# Substitutions in a minibinder against a bacterial HPt domain

The target is a bacterial protein containing an HPt (histidine-containing phosphotransfer) domain. Its binding site is mostly helical, with a short stretch of loop, and mixes hydrophobic and polar side chains.

Target sequence: MTDRFRQERIKNYLLNQFNLPAEQIETMIPGFITSLADHLAKLEEAFHGGDLEKLGRAGHTIKGALLNLGLHECADLAYEIEKKGKKQQGDSELERLFVTLRDTLQPYLQ

The binder is an 88-residue minibinder that meets the site with helices 3 and 4.

Starting binder sequence: MTEEEKERRKRELLREVAAILATSKDPERVKRAIERLEKLEKLDMSLLRVVYEEFDRQIKASGKPYTKQQFERFAKVVEKIFKIAAEN

Structure prediction before any mutation:
Amino acid sequence: MTDRFRQERIKNYLLNQFNLPAEQIETMIPGFITSLADHLAKLEEAFHGGDLEKLGRAGHTIKGALLNLGLHECADLAYEIEKKGKKQQGDSELERLFVTLRDTLQPYLQ
Amino acid sequence: MTEEEKERRKRELLREVAAILATSKDPERVKRAIERLEKLEKLDMSLLRVVYEEFDRQIKASGKPYTKQQFERFAKVVEKIFKIAAEN
């Protein structure tokens, strides 16, 4: 199971951002993962519901969460989804971006 | 109110909340303290340090280790701050 590798990446980023004991960073991570899962669920709801404005707002929010955890590549995907939603571009590229983001995040959410 | 004053008041609120999480025996007082955070529109993840420092200071002053309840209260506030910060 790769959960320890994924948690270590987030932990190392947060250690660089905060001057907190590693033990406390570790106690914070489950809550961050829960929140990230909630943001992804809302993004997925907006995607399947076809509400492109809602998708843009959900994309903005998950982008913020991903940046706060140091997951910059995922945040880039979320930014592209945000832009497509705000431009009303519900095309096959939007679907590809969403699927890629969801699949990339899956190991972090387990 | 200036941006500096808004930031100072925000840090003061976070310290007050942290002290309540660490010391209160009253679940409703804790609930109301956490609810005050929901009125904040702009939080930044660096403010977690403000909460942790005050929370830890209060518990160290007691001379006792963290209780399960104190860990759960801290985790709940951290999650709420994370959600608010993501929405900036």

All structures and binding effects described here are computed, not measured. Each candidate is compared with the incumbent, the best design so far, and its substitutions carry forward only if it takes that place. Target residues are labelled as such, and all others belong to the binder.

## Helix 4 and the surface around target S35

Relative to the starting design, would K83R be expected to raise or lower binding?

Raise it, most likely, and this candidate becomes the incumbent. K83 rests against target S35 and forms a salt bridge with target D38. Arginine keeps these contacts and adds a hydrogen bond to the serine, so its broader, donor-rich tip may explain the gain.

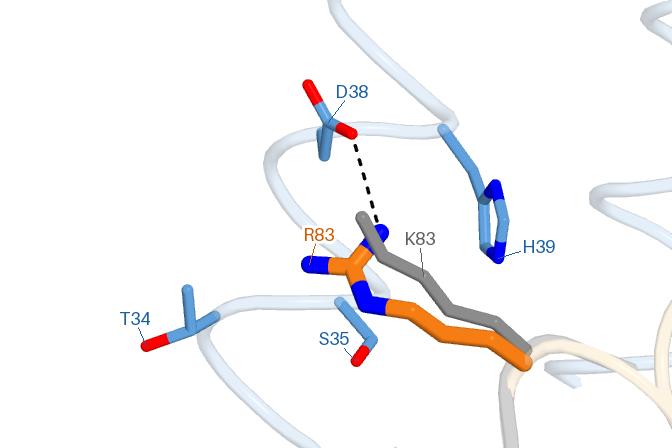
K83R near target S35 and D38, with the old side chain in gray, the new one in orange and target residues in blue. These views use one predicted model apiece and draw its polar contacts as dashes; a bond that most other predictions lack is treated as absent in the text.

Do F82M and R83V bring about stronger predicted binding than the incumbent's?

No, predicted binding weakens sharply. F82 lies against target F32, S35, A65, N68 and L69, whereas methionine misses the serine and alanine, though its backbone bonds to target N68. V83 loses arginine's salt bridge and hydrogen bond, and E79 also stops bonding to target S35. Either substitution could be responsible.

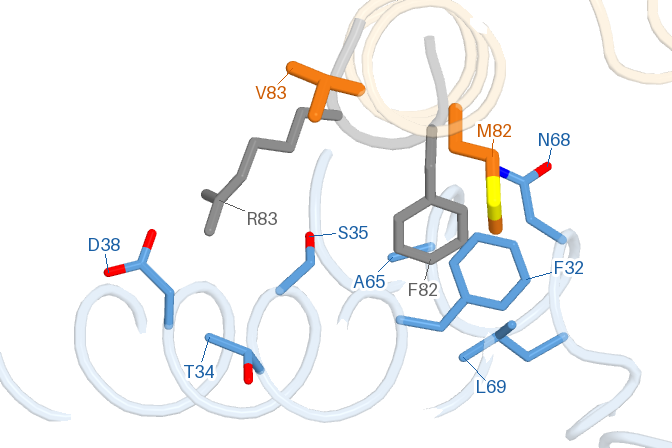
F82M and R83V among target F32, S35, D38, A65, N68 and L69.

## Helix 3 and the target loop

In the predictions, does R49P help or hurt?

It helps, and P49 joins the incumbent. Arginine's hydrogen bond to the backbone of target N19 gives way to nonpolar contact with target L20. Proline often disrupts helices, but its compact ring may suit this spot in helix 3.

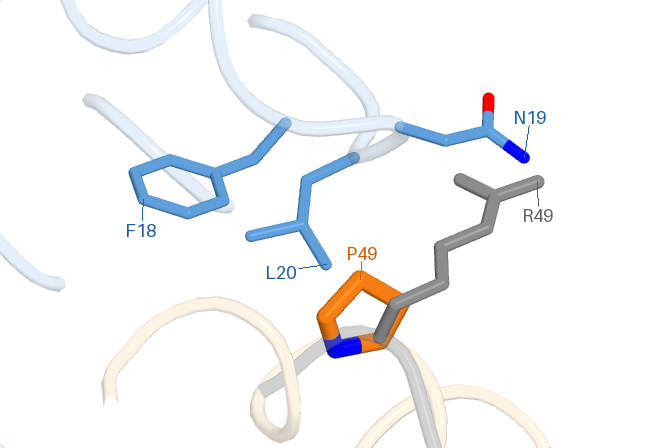
R49P beside target F18, N19 and L20.

## Polar contacts along helix 4

Assuming the E79L candidate were built, would it beat the incumbent at binding?

Probably not; it is predicted to fall short. Leucine still touches target G31 but cannot make glutamate's hydrogen bond to target S35, and R83 loses its own bond there. The cost may therefore depend on having arginine at 83.

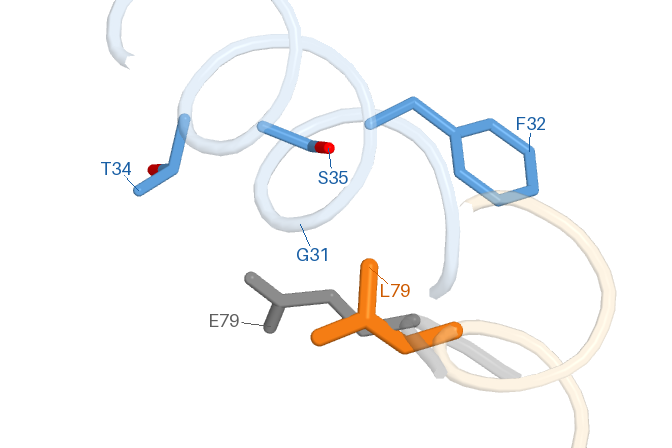
E79L near target G31, F32 and S35.

Would swapping the incumbent for the E87G candidate improve predicted binding?

No, it is a setback. The hydrogen bond from the backbone of residue 87 to target H60 survives, so the contacts do not explain the result. Glycine's flexibility may loosen the end of helix 4.

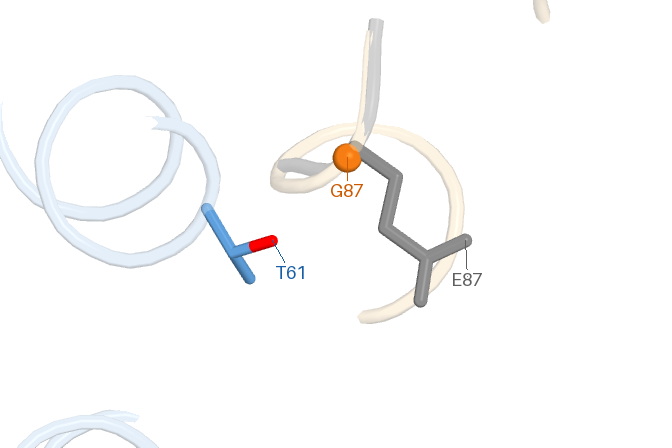
E87G beside target T61.

## Helix 3 and its neighbours

Do P49R and F74Y strengthen the binder's modelled hold on the target?

No, it stays roughly where it is. R49 regains its hydrogen bond to the backbone of target N19 while touching target L20. Y74 trades phenylalanine's contact with target M28 for a hydrogen bond to target Q24. The effects could both be small, or they could cancel.

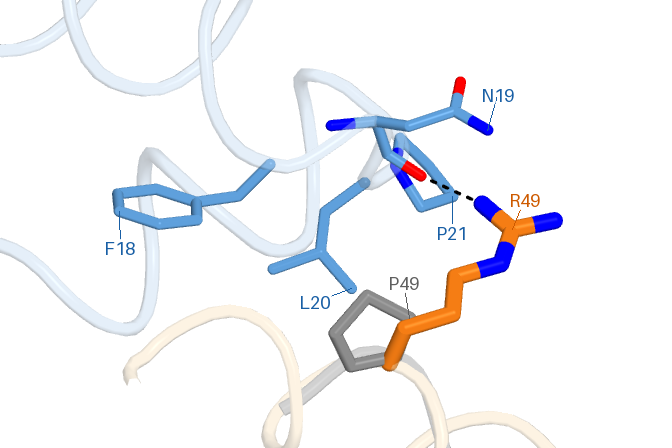
P49R against target F18, N19, L20 and P21.

Would M45L be expected to raise or lower binding relative to the incumbent?

Lower it, most likely by a wide margin. M45 nestles against target F18, F32 and N68, but leucine fails to reach target F32. The backbone bond from E87 to target H60 also disappears. Methionine's longer, unbranched chain probably fits this hydrophobic patch better.

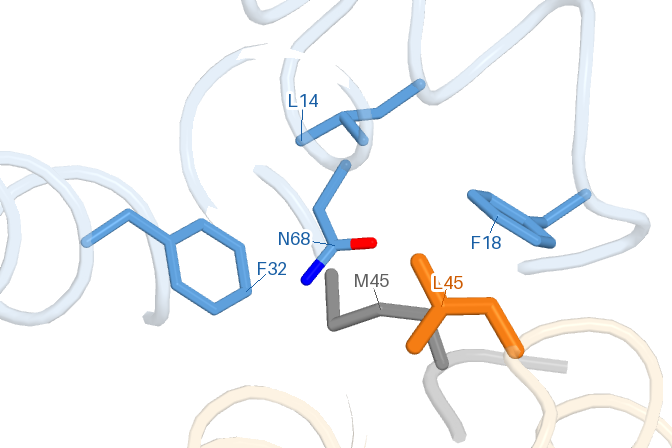
M45L among target L14, F18, F32 and N68.

Does Y52F lead to stronger computed binding?

No, it about matches the incumbent. Either ring lies against target L20, P21 and Q24, which suggests that the ring does the work and tyrosine's hydroxyl adds little.

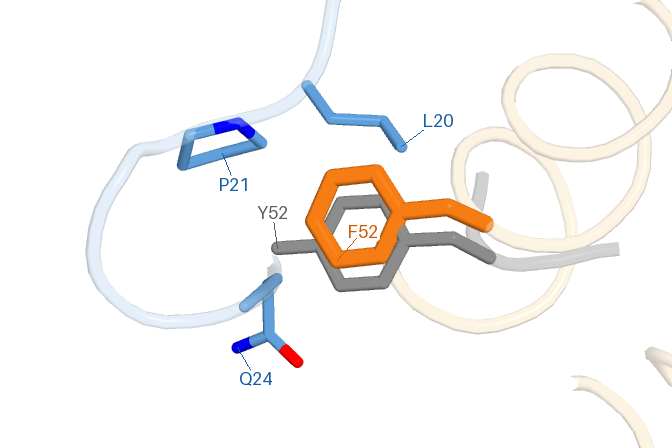
Y52F beside target L20, P21 and Q24.

## The C-terminal part of helix 4

Is E87D predicted to help or hurt?

Neither. The shorter aspartate keeps the backbone bond to target H60 and gains a hydrogen bond to target T61, while N88 loses its backbone bond to target H60. Gain and loss may offset each other.

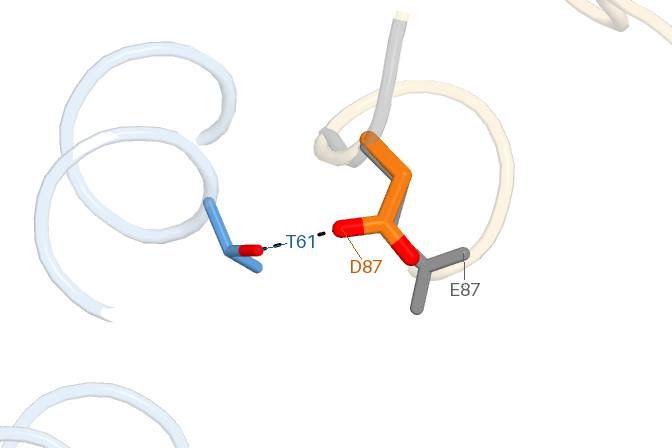
E87D next to target T61.

If a candidate with F82Y and A85G were built, would it outdo the incumbent?

Probably not; it is predicted to fall far short, with no reliable bound arrangement. In the incumbent, F82 sits among target F32, S35, A65 and L69, and A85 only grazes target N68. A hydroxyl may fit poorly in that largely nonpolar pocket, and glycine may weaken the helix, but the effects cannot be separated.

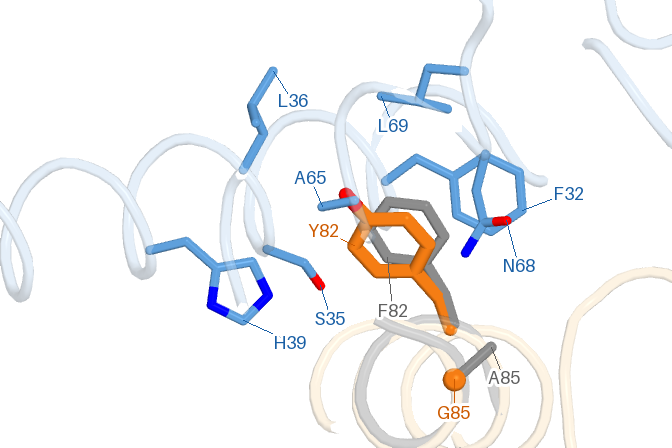
F82Y and A85G laid onto the incumbent's pose, near target F32, S35, A65, N68 and L69.

Would adopting R83T and N88A improve predicted binding?

No, it is a large setback. Threonine is too short to replace arginine's links to target S35 and D38. E79 also loses its bond to target S35, and E87 its backbone bond to target H60. A88 retains its own backbone bond to that histidine, so position 83 is the likelier cause, though it is not isolated.

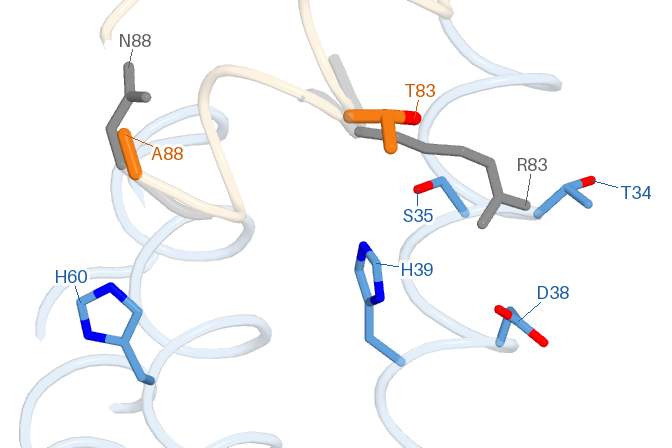
R83T and N88A with target S35, D38, H39 and H60.

Do E79Q and F82L tighten the binder's predicted grip?

No, it becomes much weaker, and the complex cannot be modelled with confidence. Leucine may underfill the space F82 occupies beside target F32 and L69, while glutamine removes the charge next to target S35. Neither can be blamed alone.

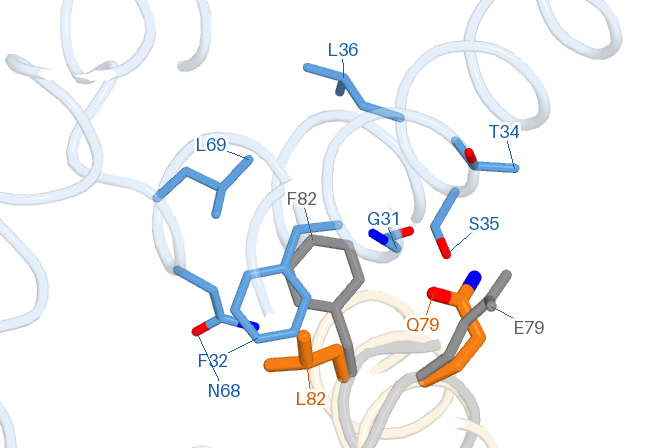
E79Q and F82L superimposed on the incumbent's pose, near target G31, F32, S35 and L69.

Should E79Y with R83I be expected to raise or lower binding?

Neither; binding likely stays about level. I83 gives up arginine's polar links to target S35 and D38. Y79 loses glutamate's bond to target S35 but spreads over target M28, G31 and F32, hydrogen bonding to the methionine's backbone. F71 and A75 gain contacts as M45, P49 and Y52 each lose some. New hydrophobic contact plausibly compensates for the losses.

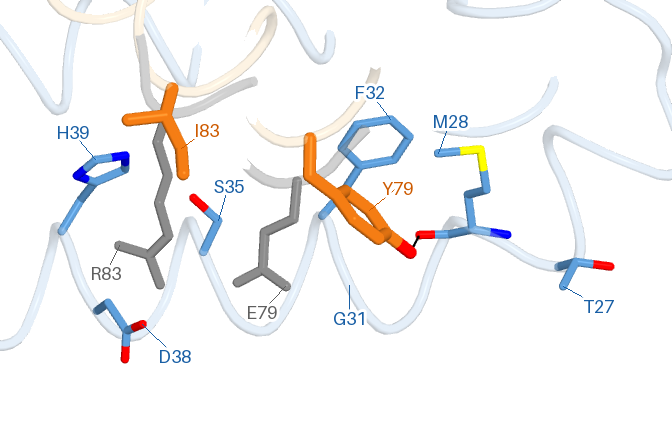
E79Y and R83I along target M28, G31, F32, S35 and D38.

## The hydrophobic patch at target M28 and F32

Do M45F and R83K produce stronger predicted binding?

No, it weakens. F45 touches target F18, F32 and N68 as methionine does, while L48 gains target M28 and P49 gains target F18. K83 keeps the salt bridge but loses the hydrogen bond to target S35. Undoing the favorable K83R could account for the decline, so the effect of F45 remains uncertain.

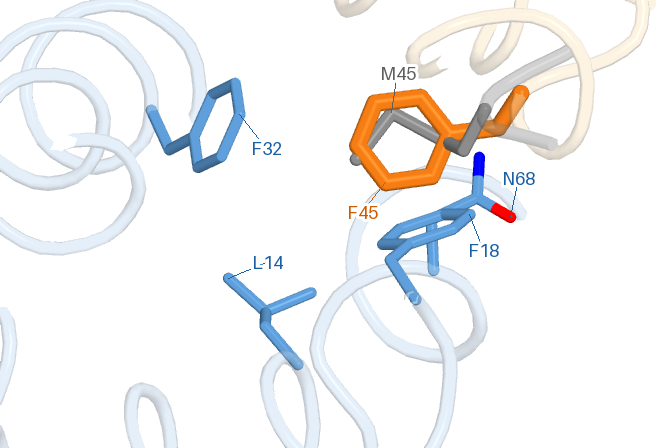
M45F among target L14, F18, F32 and N68.

Does F74D help or hurt computed binding?

It hurts badly, leaving no dependable placement for the binder. F74 leans on target M28, and a short, charged aspartate probably cannot replace that hydrophobic contact and is costly to bury.

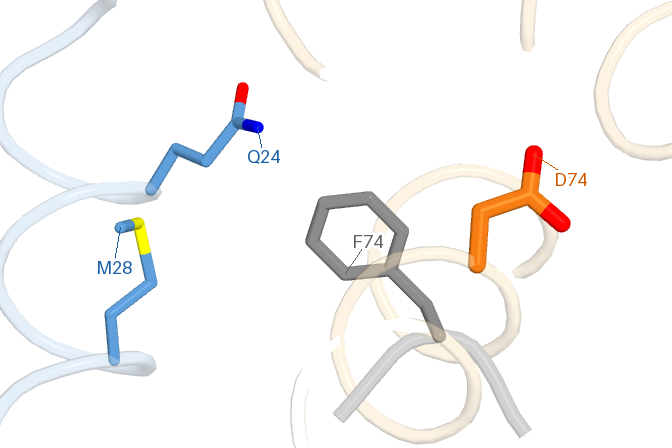
F74D near target Q24 and M28.

## The edges of the site

Assuming the R83E candidate were made, would it bind better than the incumbent?

Most likely, yes, by prediction, and E83 is carried forward. The salt bridge to target D38 goes, but glutamate hydrogen bonds to target S35 and H39 and removes a positive charge from the vicinity of target K42. F82 gains a backbone bond to target N68, and A86 reaches target G64. These changes apparently outweigh both the lost bridge and E79's withdrawal from target G31 and S35.

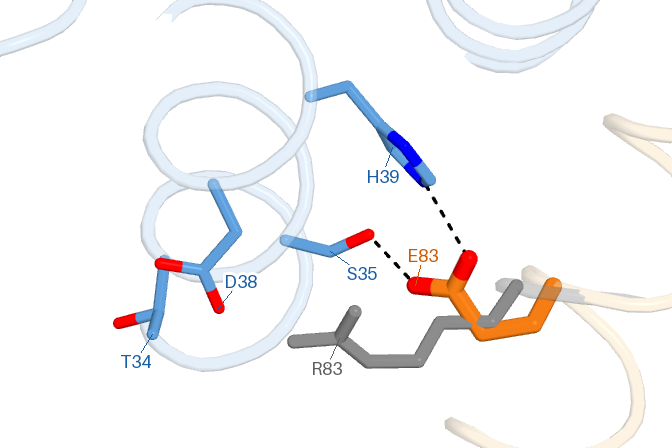
R83E beside target S35, D38 and H39.

Would replacing the incumbent with the P49L candidate improve expected binding?

No, it is a major setback, and no trustworthy bound structure emerges. P49 sits against target N19 and L20. Leucine may fit that loop poorly, or proline may help shape helix 3. Size alone is an unlikely cause, since arginine is accommodated here in earlier designs.

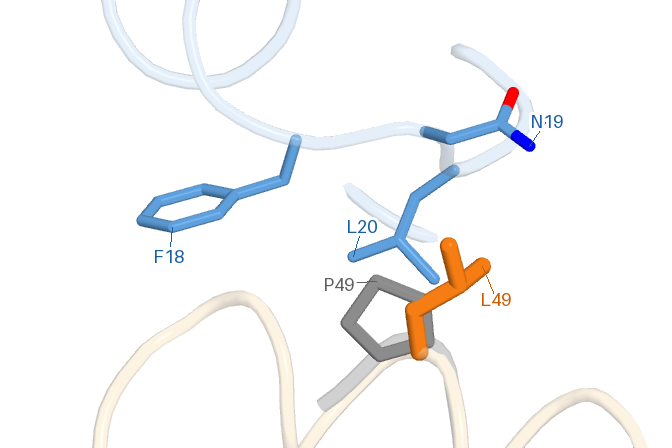
P49L overlaid on the incumbent's pose, beside target F18, N19 and L20.

## Helix 4 opposite target G31

Do V78G and E79L strengthen the predicted hold on the target?

Yes, and this candidate becomes the incumbent. Glycine surrenders most of valine's contact with target M28 and F32, while L79 settles onto target G31, which E79 only skims. L48 gains target M28, F71 gains target E23, P49 shifts from target N19 and L20 to target F18, and Y52 leaves target Q24.

Removing valine may let the helices reseat. Also, unlike in the earlier E79L candidate, glutamate now has no bond to target S35 to lose. Neither substitution can take sole credit.

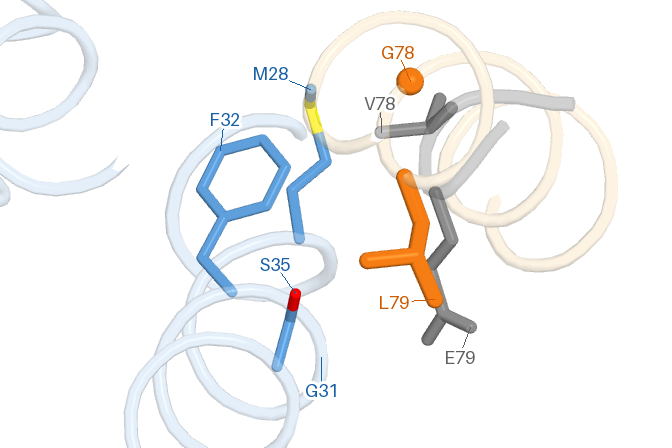
V78G and E79L facing target M28, G31, F32 and S35.

Relative to the incumbent, would L79F be expected to raise or lower binding?

Lower it greatly, most likely. Phenylalanine keeps contact with target G31 and adds target S35, but L48 parts from target M28. The rigid ring may disturb how this incumbent sits, although tyrosine is tolerated here alongside V78 and I83. The contacts do not fully explain so large a drop.

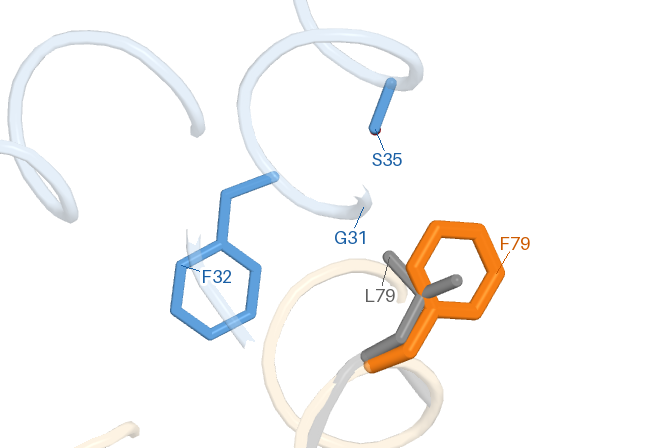
L79F near target G31, F32 and S35.

## The whole interface

The best design overall carries R49P, V78G, E79L and K83E relative to the start. Its predicted binding is far better than the starting design's, and its interface is modelled with confidence.

Final binder sequence: MTEEEKERRKRELLREVAAILATSKDPERVKRAIERLEKLEKLDMSLLPVVYEEFDRQIKASGKPYTKQQFERFAKVGLKIFEIAAEN

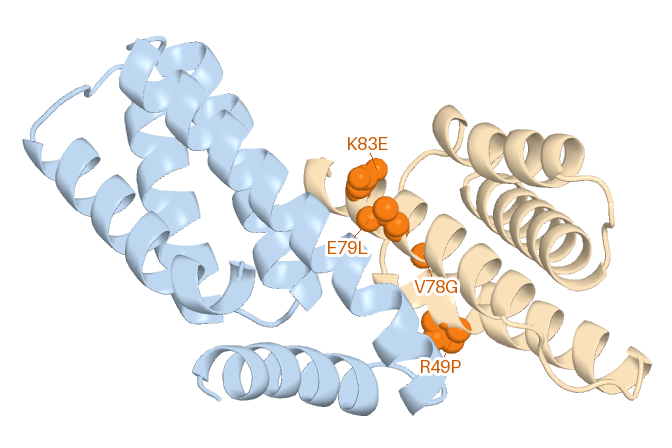
The whole final complex, with the target in pale blue, the binder in pale orange and side chains that differ from the start as orange spheres.

The predictions favor a closely fitted hydrophobic center. They prefer methionine at 45, long enough to reach target F18 and F32, phenylalanine at 74 against target M28, and phenylalanine at 82 among target F32, A65 and L69. Leucine at 45 and aspartate at 74 are strongly disfavored. Every candidate that replaces F82 also does much worse, though each carries a second substitution.

At the target loop, the predictions favor proline at 49 over arginine and especially leucine, and they accept tyrosine or phenylalanine at 52. Opposite target G31, they favor G78 paired with L79 in a design carrying E83. Phenylalanine at 79 is best avoided in that setting, as is leucine alongside V78 and R83.

On the polar edge, the predictions favor a side chain at 83 that hydrogen bonds to target S35, ideally glutamate, which also reaches target H39. No candidate with valine, threonine or isoleucine there improves on its incumbent. Near target H60, position 87 makes contact through its backbone and accepts glutamate or aspartate, while glycine is predicted to weaken binding.